User: The target is an SRPBCC domain-containing protein from Erythrobacteraceae, possibly just one domain of it, and the binder is a nanobody.

Target: MSHTIRTQIEIDAPKERIWDILVDLDRYHEWNPFITDARGRIAPGATFEVRPRTDSGKRHVFVPQVTDYREHREFTWTGAFYFRWIALGDHTFRLTELENGRVRVDHDERIYGFAAPLLYLLTKEQIMTGFEAMNAALKTRAETIDGSAPQ

Starting nanobody: QVQLQESGGGLVQAGSSLRLACAATGSLGKLVFIGWYRQAPGKQRGMVAIILGDGNTKYADSVKGRFTISRDNAKNTVYLQMNSLKPEDTATYYCHALLVSLYRYGPDFSPYWGQGTQVTVSS

Here is the predicted structure of the unmutated complex.
Amino acid sequence: MSHTIRTQIEIDAPKERIWDILVDLDRYHEWNPFITDARGRIAPGATFEVRPRTDSGKRHVFVPQVTDYREHREFTWTGAFYFRWIALGDHTFRLTELENGRVRVDHDERIYGFAAPLLYLLTKEQIMTGFEAMNAALKTRAETIDGSAPQ
Amino acid sequence: QVQLQESGGGLVQAGSSLRLACAATGSLGKLVFIGWYRQAPGKQRGMVAIILGDGNTKYADSVKGRFTISRDNAKNTVYLQMNSLKPEDTATYYCHALLVSLYRYGPDFSPYWGQGTQVTVSS
């Protein structure tokens, strides 16, 4: 059985602008309510640190690696749910240009490994909520004309 | 606020059995796993046996068939039955638990470790 969390949003902005926002981890703290502490840039084979914001005050450092990269189309990062033997997650963003000039962003996480069924059950609602918050914030930033030249 | 307290370690001869216990205090909420790790001198700490929150178990290859992990939910305690002990099993044994907390934007993982109990197996 597949253990995949799937979200999507339509954004009225060019795919290149949406892509540039997504790959620039250094600026996530400016807009992203889910991933607030990240550094670097999404690039083939890159590893980086990602810290989702939580209200507990505890910080779990997530260290994924980019495992698929197709510029302006799709990228995936793969990371461990705590230890690799517990479970892995493939976190994907996919951009599809629509006939009306808008872009559909698919934002998915595939969870696999020994503890995947349990982790999916325990976490899917909260991960989905976080993805939806991030999707909405991405839409706002991408559709904001003044946001095209962040400082 | 979870605390883990190990007991049951000691010095035994090869071929003997021991039973370790890990008593958890506090809420085990949304449990990902609880179980046992060990560290021998000069080696890294490694997984021995764990139980997932859904009851599935996992063992290190070196202990399969000899060690059995079990959980008593009423006593909030996890046991490691160690049979046919070998000198290679000599190590400090640590109870380890991973919990997940659920918050507005996603899960947060909290690891807990006990202070350890020594198991020494003489030849």
């Amino acid at each position: 059985m597949s253990h995949t969390i799937r979200t999507q949003i339509e954004i009225d902005a060019p795919k290149e602008r949406i892509w540039d926002i997504l790959v620039d981890l250094d600026r996530y703290h400016e807009w992203n309510p889910f991933i607030t502490d990240a550094r670097g840039r999404i690039a083939p084979g890159a590893t980086f640190e990602v810290r989702p914001r939580t209200d507990s005050g505890k910080r779990h450092v997530f260290v994924p690696q980019v495992t698929d990269y197709r510029e302006h189309r799709e990228f995936t990062w793969t990371g461990a749910f705590y230890f690799r033997w517990i479970a892995l997650g493939d976190h994907t963003f996919r951009l599809t240009e629509l006939e009306n000039g808008r872009v559909r962003v698919d934002h998915d996480e595939r969870i696999y490994g020994f503890a995947a069924p349990l982790l999916y059950l325990l976490t899917k609602e909260q991960i989905m909520t976080g993805f939806e918050a991030m999707n909405a914030a991405l839409k706002t930033r991408a559709e904001t004309i003044d946001g095209s030249a962040p400082q | 606020q979870v605390q883990l307290q190990e007991s049951g370690g000691g010095l035994v001869q090869a071929g003997s059995s021991l039973r370790l216990a890990c008593a958890a205090t506090g809420s085990l909420g949304k449990l990902v796993f609880i179980g046992w790790y060990r560290q021998a001198p000069g080696k890294q700490r490694g997984m021995v046996a764990i139980i997932l929150g859904d009851g599935n178990t996992k063992y290190a290859d070196s202990v399969k068939g000899r060690f059995t992990i079990s959980r008593d939910n009423a006593k909030n305690t996890v046991y490691l039955q160690m049979n046919s002990l070998k000198p290679e099993d000599t190590a400090t044994y640590y109870c380890h638990a991973l919990l997940v907390s659920l918050y507005r934007y996603g899960p947060d993982f909290s690891p807990y470790w006990g202070q350890g109990t020594q198991v020494t197996v003489s030849s």

What is the site like?

Expert: It combines a helical stretch, including target L119, L122, T123 and Q126, with loops carrying aromatic residues such as F81, Y82, W85 and F114 and a polar segment around T54. All three CDRs reach it. Numbering is sequential along each chain, without an antibody scheme. Every structure and every gain or loss in binding here is computed, with no measurement to confirm it.

User: Taking the starting nanobody as the incumbent, the best design so far, what do Y103→N and Y105→R in CDR3 do?

Expert: They are predicted to be harmless, with no real gain, so the incumbent stays. Binder 103 trades contact with target T54 and D55 for a backbone hydrogen bond to Q126. Binder 105 leaves target T129, G130 and A133 for T36. Neither tyrosine appears essential at this stage.

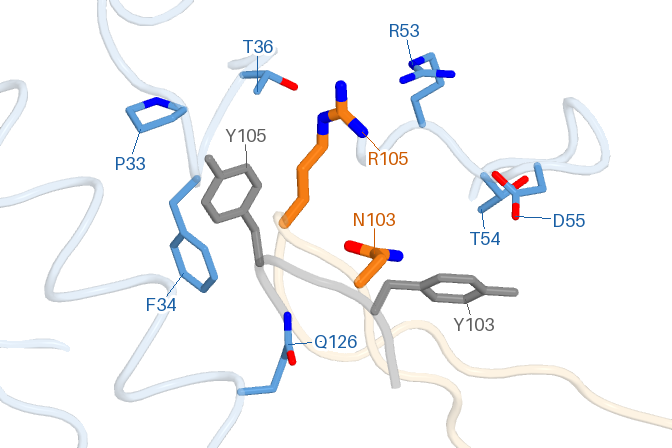
Y103→N and Y105→R near target T36, T54, D55 and Q126, with old side chains gray, new ones orange and target residues blue. Dashes in these pictures mark polar contacts in a single prediction; some don't hold up in repeat predictions, and the text doesn't count them.

User: What about V32→Y in CDR1 with F109→T in CDR3?

Expert: The predicted effect is strongly negative. Tyrosine keeps the valine's contact with target L119 and adds I86 and A115. Threonine only grazes target H60, F81 and Y82, whereas phenylalanine rested against F81 and L119. Crowding at 32 or a polar group among aromatics at 109 could be responsible.

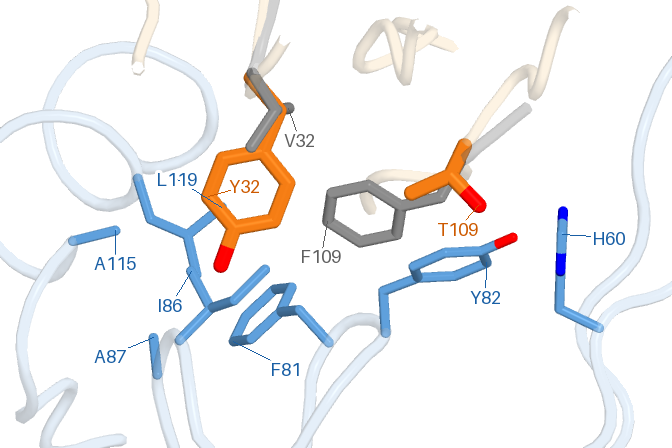
V32→Y and F109→T among target F81, I86, A115 and L119.

User: And Y105→L with G106→Q?

Expert: This CDR3 pair is predicted to be neutral and is not kept. Leucine holds on to target G130 and reaches P33, but lets go of T129 and A133. Glutamine hydrogen-bonds to the backbone of target F34, where glycine merely brushed Q126. The gains and losses may cancel.

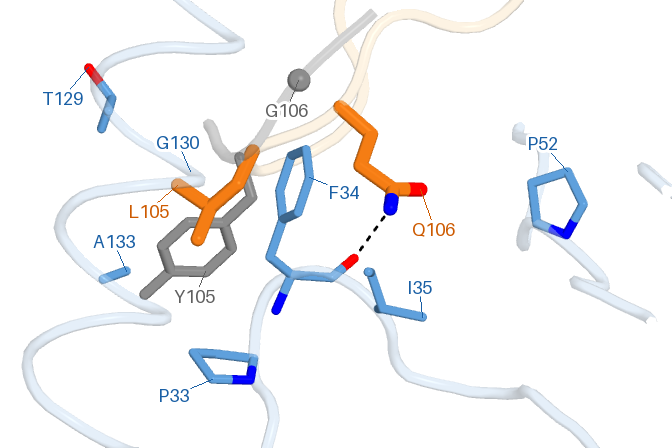
Y105→L and G106→Q beside target P33, F34, G130 and A133.

User: What does F109→A do alone?

Expert: It is predicted to be harmless, leaving the incumbent in place. Alanine loses target L119 but touches F81 and Y82. Meanwhile binder V100 reaches target T123, and binder D108 swaps its packing against target T54 for a salt bridge with R59, which may compensate. Losing the ring is therefore unlikely to explain the F109→T design's setback by itself.

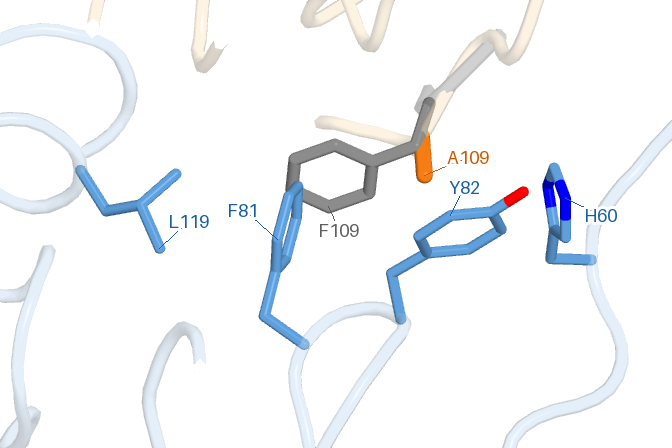
F109→A near target F81, Y82 and L119.

User: How do V100→A and R104→K in CDR3 fare?

Expert: The predicted effect is negligible, and neither is retained. Alanine gives up the valine's contact with target L122, while lysine, like arginine, only skims Q126 and T129. Binder P107 also slips off target I127. These contacts seem dispensable here.

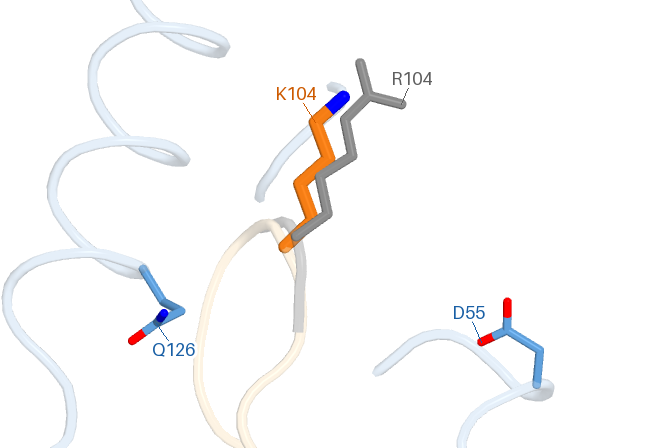
R104→K near target D55 and Q126.

User: What happens with V32→T and CDR3's L98→M?

Expert: Together they are predicted to be harmful. Binder 32 still meets target L119 and binder 98 still meets Y82, and binder G106 even gains a backbone hydrogen bond with target Q126. The contacts don't explain the decline, though a hydroxyl beside a leucine or a more flexible methionine could be costly.

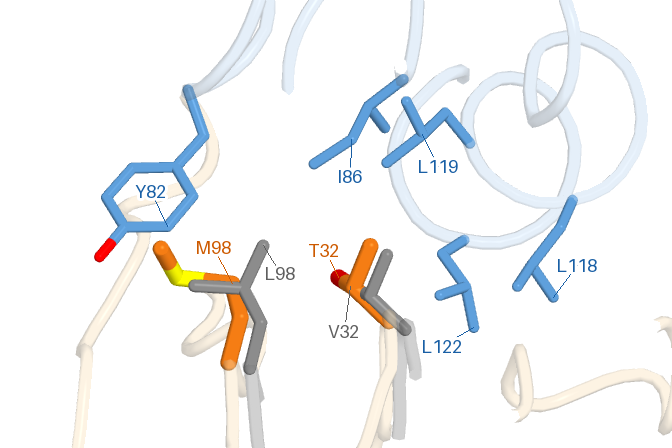
V32→T and L98→M beside target Y82 and L119.

User: What about T57→N in CDR2 with P111→A in CDR3?

Expert: The predicted effect is positive, and this design becomes the incumbent. Binder 57 remains at the fringe of target F114. Alanine preserves the contact with target Y82 and adds a backbone-to-backbone hydrogen bond with target K58. Binder S101 and Y103 gain hydrogen bonds to target R59, and binder Y105's backbone gains one to R53. Unlike proline, alanine has a backbone NH to donate, which may help CDR3 settle against this loop, although neither substitution is tested alone.

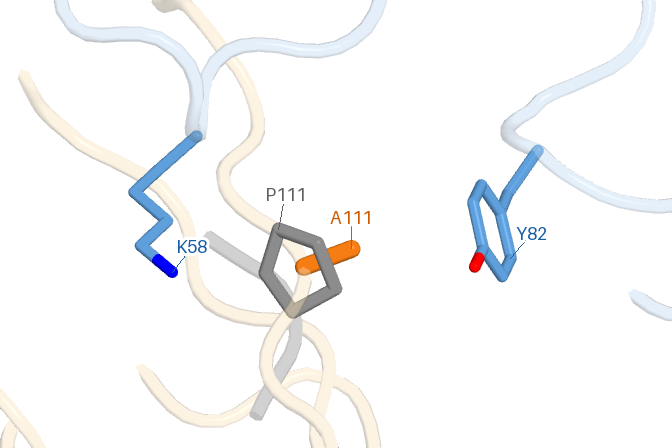
P111→A next to target K58 and Y82.

User: And L52→M in CDR2 with H96→Y in CDR3?

Expert: That pair is predicted to be very harmful. Methionine stays on target F114 but exchanges A115 for L118. Histidine lay against target Y82 and hydrogen-bonded to it, whereas tyrosine hardly reaches Y82 or F83. Binder F33 also loses target Y82, and framework Y37 loses F83. The larger ring may disrupt this aromatic cluster, though methionine could share the blame.

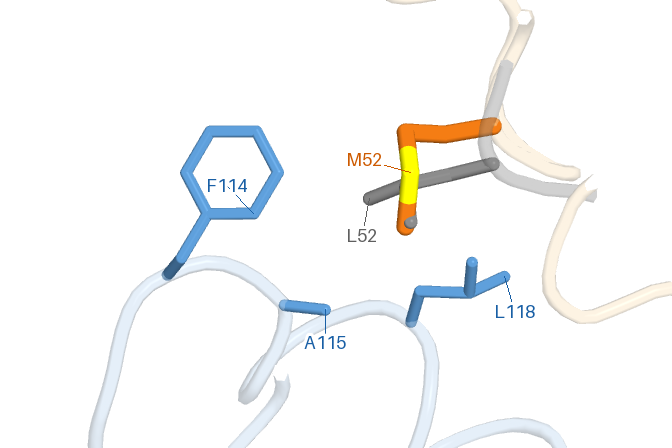
L52→M beside target F114, A115 and L118.

User: What does D108→E in CDR3 do?

Expert: Its predicted effect is negative. In the incumbent, aspartate sits against target P52 and R53, bonding to R53's backbone and forming a salt bridge with its side chain. Glutamate hydrogen-bonds to target T54 instead, and binder S101 and Y103 lose their bonds to target R59. The charge is unchanged, so the extra length apparently misplaces it in this version of the loop.

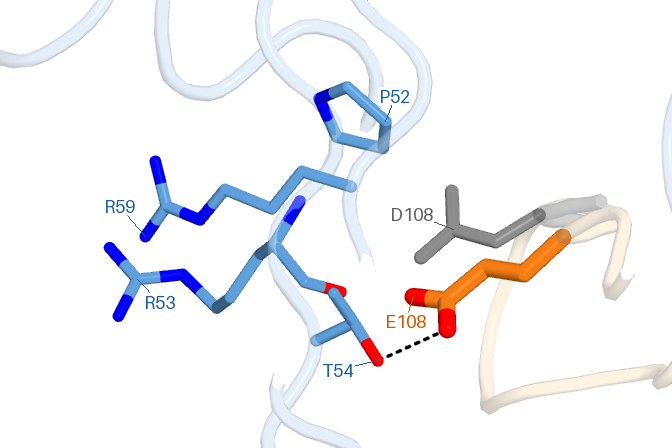
D108→E among target P52, R53, T54 and R59.

User: How about K30→N in CDR1 with F109→L?

Expert: These are predicted to be helpful, and both enter the incumbent. Asparagine largely withdraws from target L122, which lysine leaned on. Leucine keeps the backbone hydrogen bond that position 109 now makes with target H60 and nestles against H60 and F81, releasing F62 and L119. A smaller nonpolar side chain may fit comfortably here, but the contacts don't show which substitution supplies the gain.

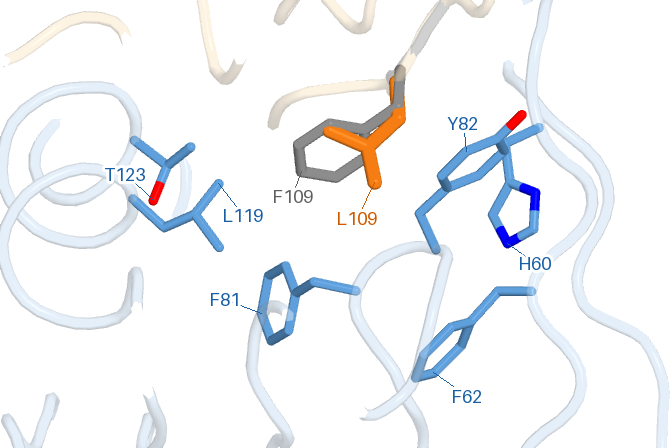
F109→L among target H60, F62, F81 and L119.

User: What about L102→I with Y112→R, both in CDR3?

Expert: The predicted effect is sharply negative. Isoleucine touches target Q126 just as leucine did. Arginine, however, finds no lasting partner, where tyrosine lay against target K58. Binder Y103 and Y105 also lose their hydrogen bonds to target R59 and R53. Repulsion from this positively charged loop is plausible, though isoleucine's branching could also strain CDR3.

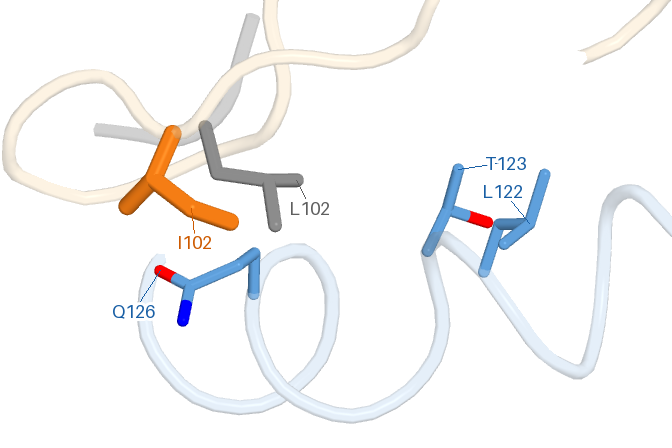
L102→I near target L122, T123 and Q126.

User: And K58→L in the binder's CDR2 with S110→L in CDR3?

Expert: They are predicted to be severely harmful. The nanobody adopts a different pose, with binder 58 moving from target W85 and F114 to A136 and A137. Binder 110 loses its hydrogen bond to target R59 and finds no replacement. Either original residue may help anchor the incumbent's orientation.

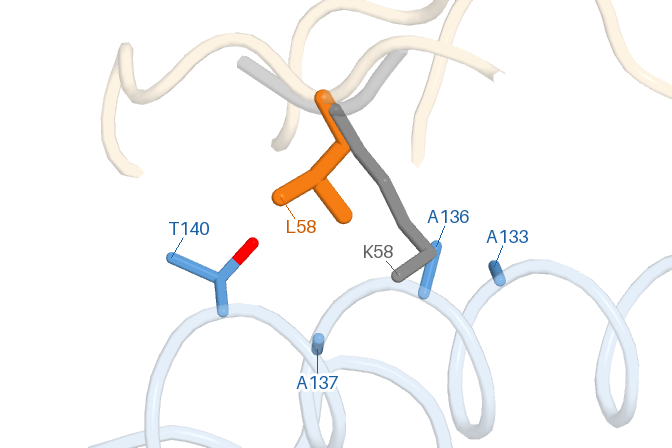
Binder K58→L near target A136 and A137, with the old binder laid onto the new pose.

User: What do V100→Y and S110→M do?

Expert: A large negative effect is predicted. Tyrosine retains target L122 and T123 and adds a hydrogen bond to L122's backbone. Methionine touches target K58 but forfeits serine's bond to R59, and binder Y103 and Y105 lose their bonds to that same target loop. Both designs with a hydrophobic residue at 110 do badly, suggesting a polar preference, though each carries another substitution.

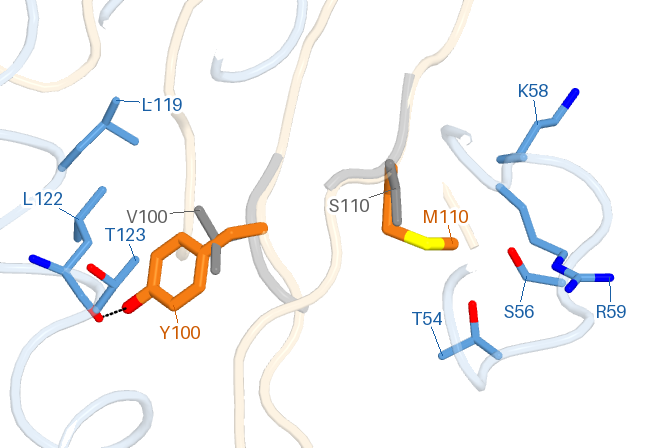
V100→Y and S110→M near target K58, R59, L122 and T123.

User: What about P107→F in CDR3?

Expert: It is predicted to be helpful and joins the incumbent. Phenylalanine keeps proline's contacts with target T123 and I127 and extends to F62 and F81. The backbone hydrogen bond from 107 to target R53 disappears, as does binder Y103's bond to R59. Filling the hydrophobic space between the target's helix and loops probably outweighs those losses.

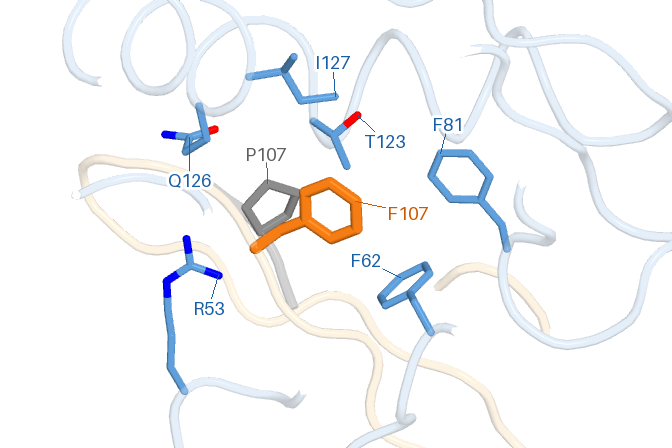
P107→F among target F62, F81, T123 and I127.

User: And D108→E with S110→E?

Expert: The pair is predicted to be harmless but no better, so the incumbent stands. Glutamate 108 keeps aspartate's bond to target R53's backbone and its salt bridge with R59, adding another with R53. Glutamate 110 replaces serine's hydrogen bond to target R59 with a salt bridge. The earlier penalty for D108→E thus seems to depend on its neighbors, and extra salt bridges need not bring a gain.

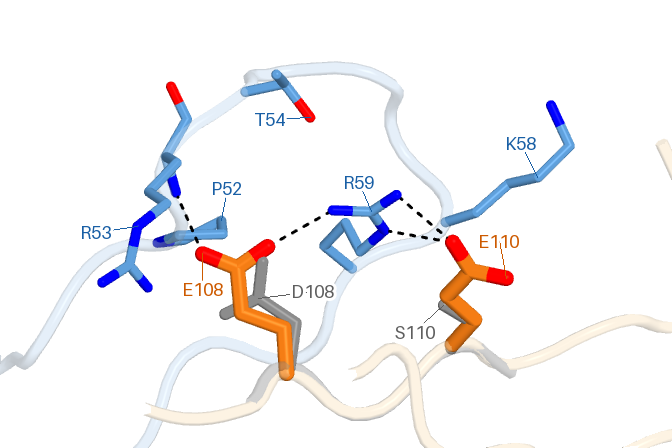
D108→E and S110→E beside target P52, R53 and R59.

User: Which design is best overall?

Expert: The one carrying K30→N, T57→N, P107→F, F109→L and P111→A. Its predicted binding is far better than the starting nanobody's, and its interface is modelled with confidence.

Final nanobody: QVQLQESGGGLVQAGSSLRLACAATGSLGNLVFIGWYRQAPGKQRGMVAIILGDGNNKYADSVKGRFTISRDNAKNTVYLQMNSLKPEDTATYYCHALLVSLYRYGFDLSAYWGQGTQVTVSS

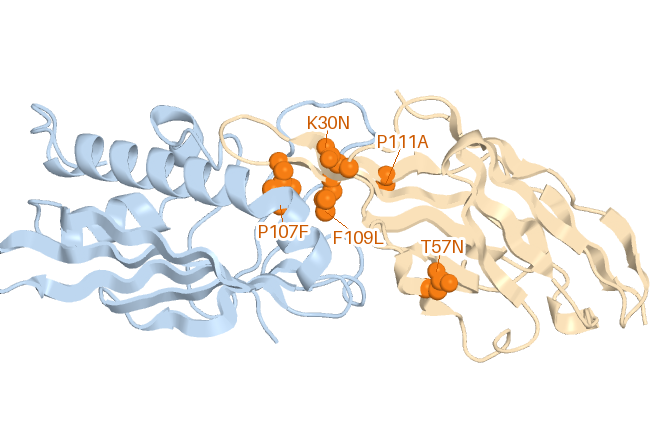
The final complex, with the target pale blue, the binder pale orange and side chains that differ from the start as orange spheres.

User: So what does this target want from a binder?

Expert: The predictions favor nonpolar contact beside a polar CDR3 edge. An aromatic at binder 107, the only substitution that helps in isolation, bridges target F62, F81, T123 and I127, with leucine fitting alongside at 109. Binder V32 covers target L119, while F33, H96 and L98 surround target Y82. Binder I50, L52 and K58 cover the patch around target W85 and F114.

Along the target's basic loop, the predictions favor an acid at binder 108, serine or glutamate at 110, alanine with its free backbone NH at 111, and tyrosine at 112. Positions 103 to 106 look more tolerant.

They argue against hydrophobic residues at binder 110, arginine at 112, tyrosine at 96, and replacing binder V32 or K58, though all those warnings come from paired substitutions. A new contact seems to be worth little when CDR3 loses its hold on target R53 and R59 without better hydrophobic packing in return.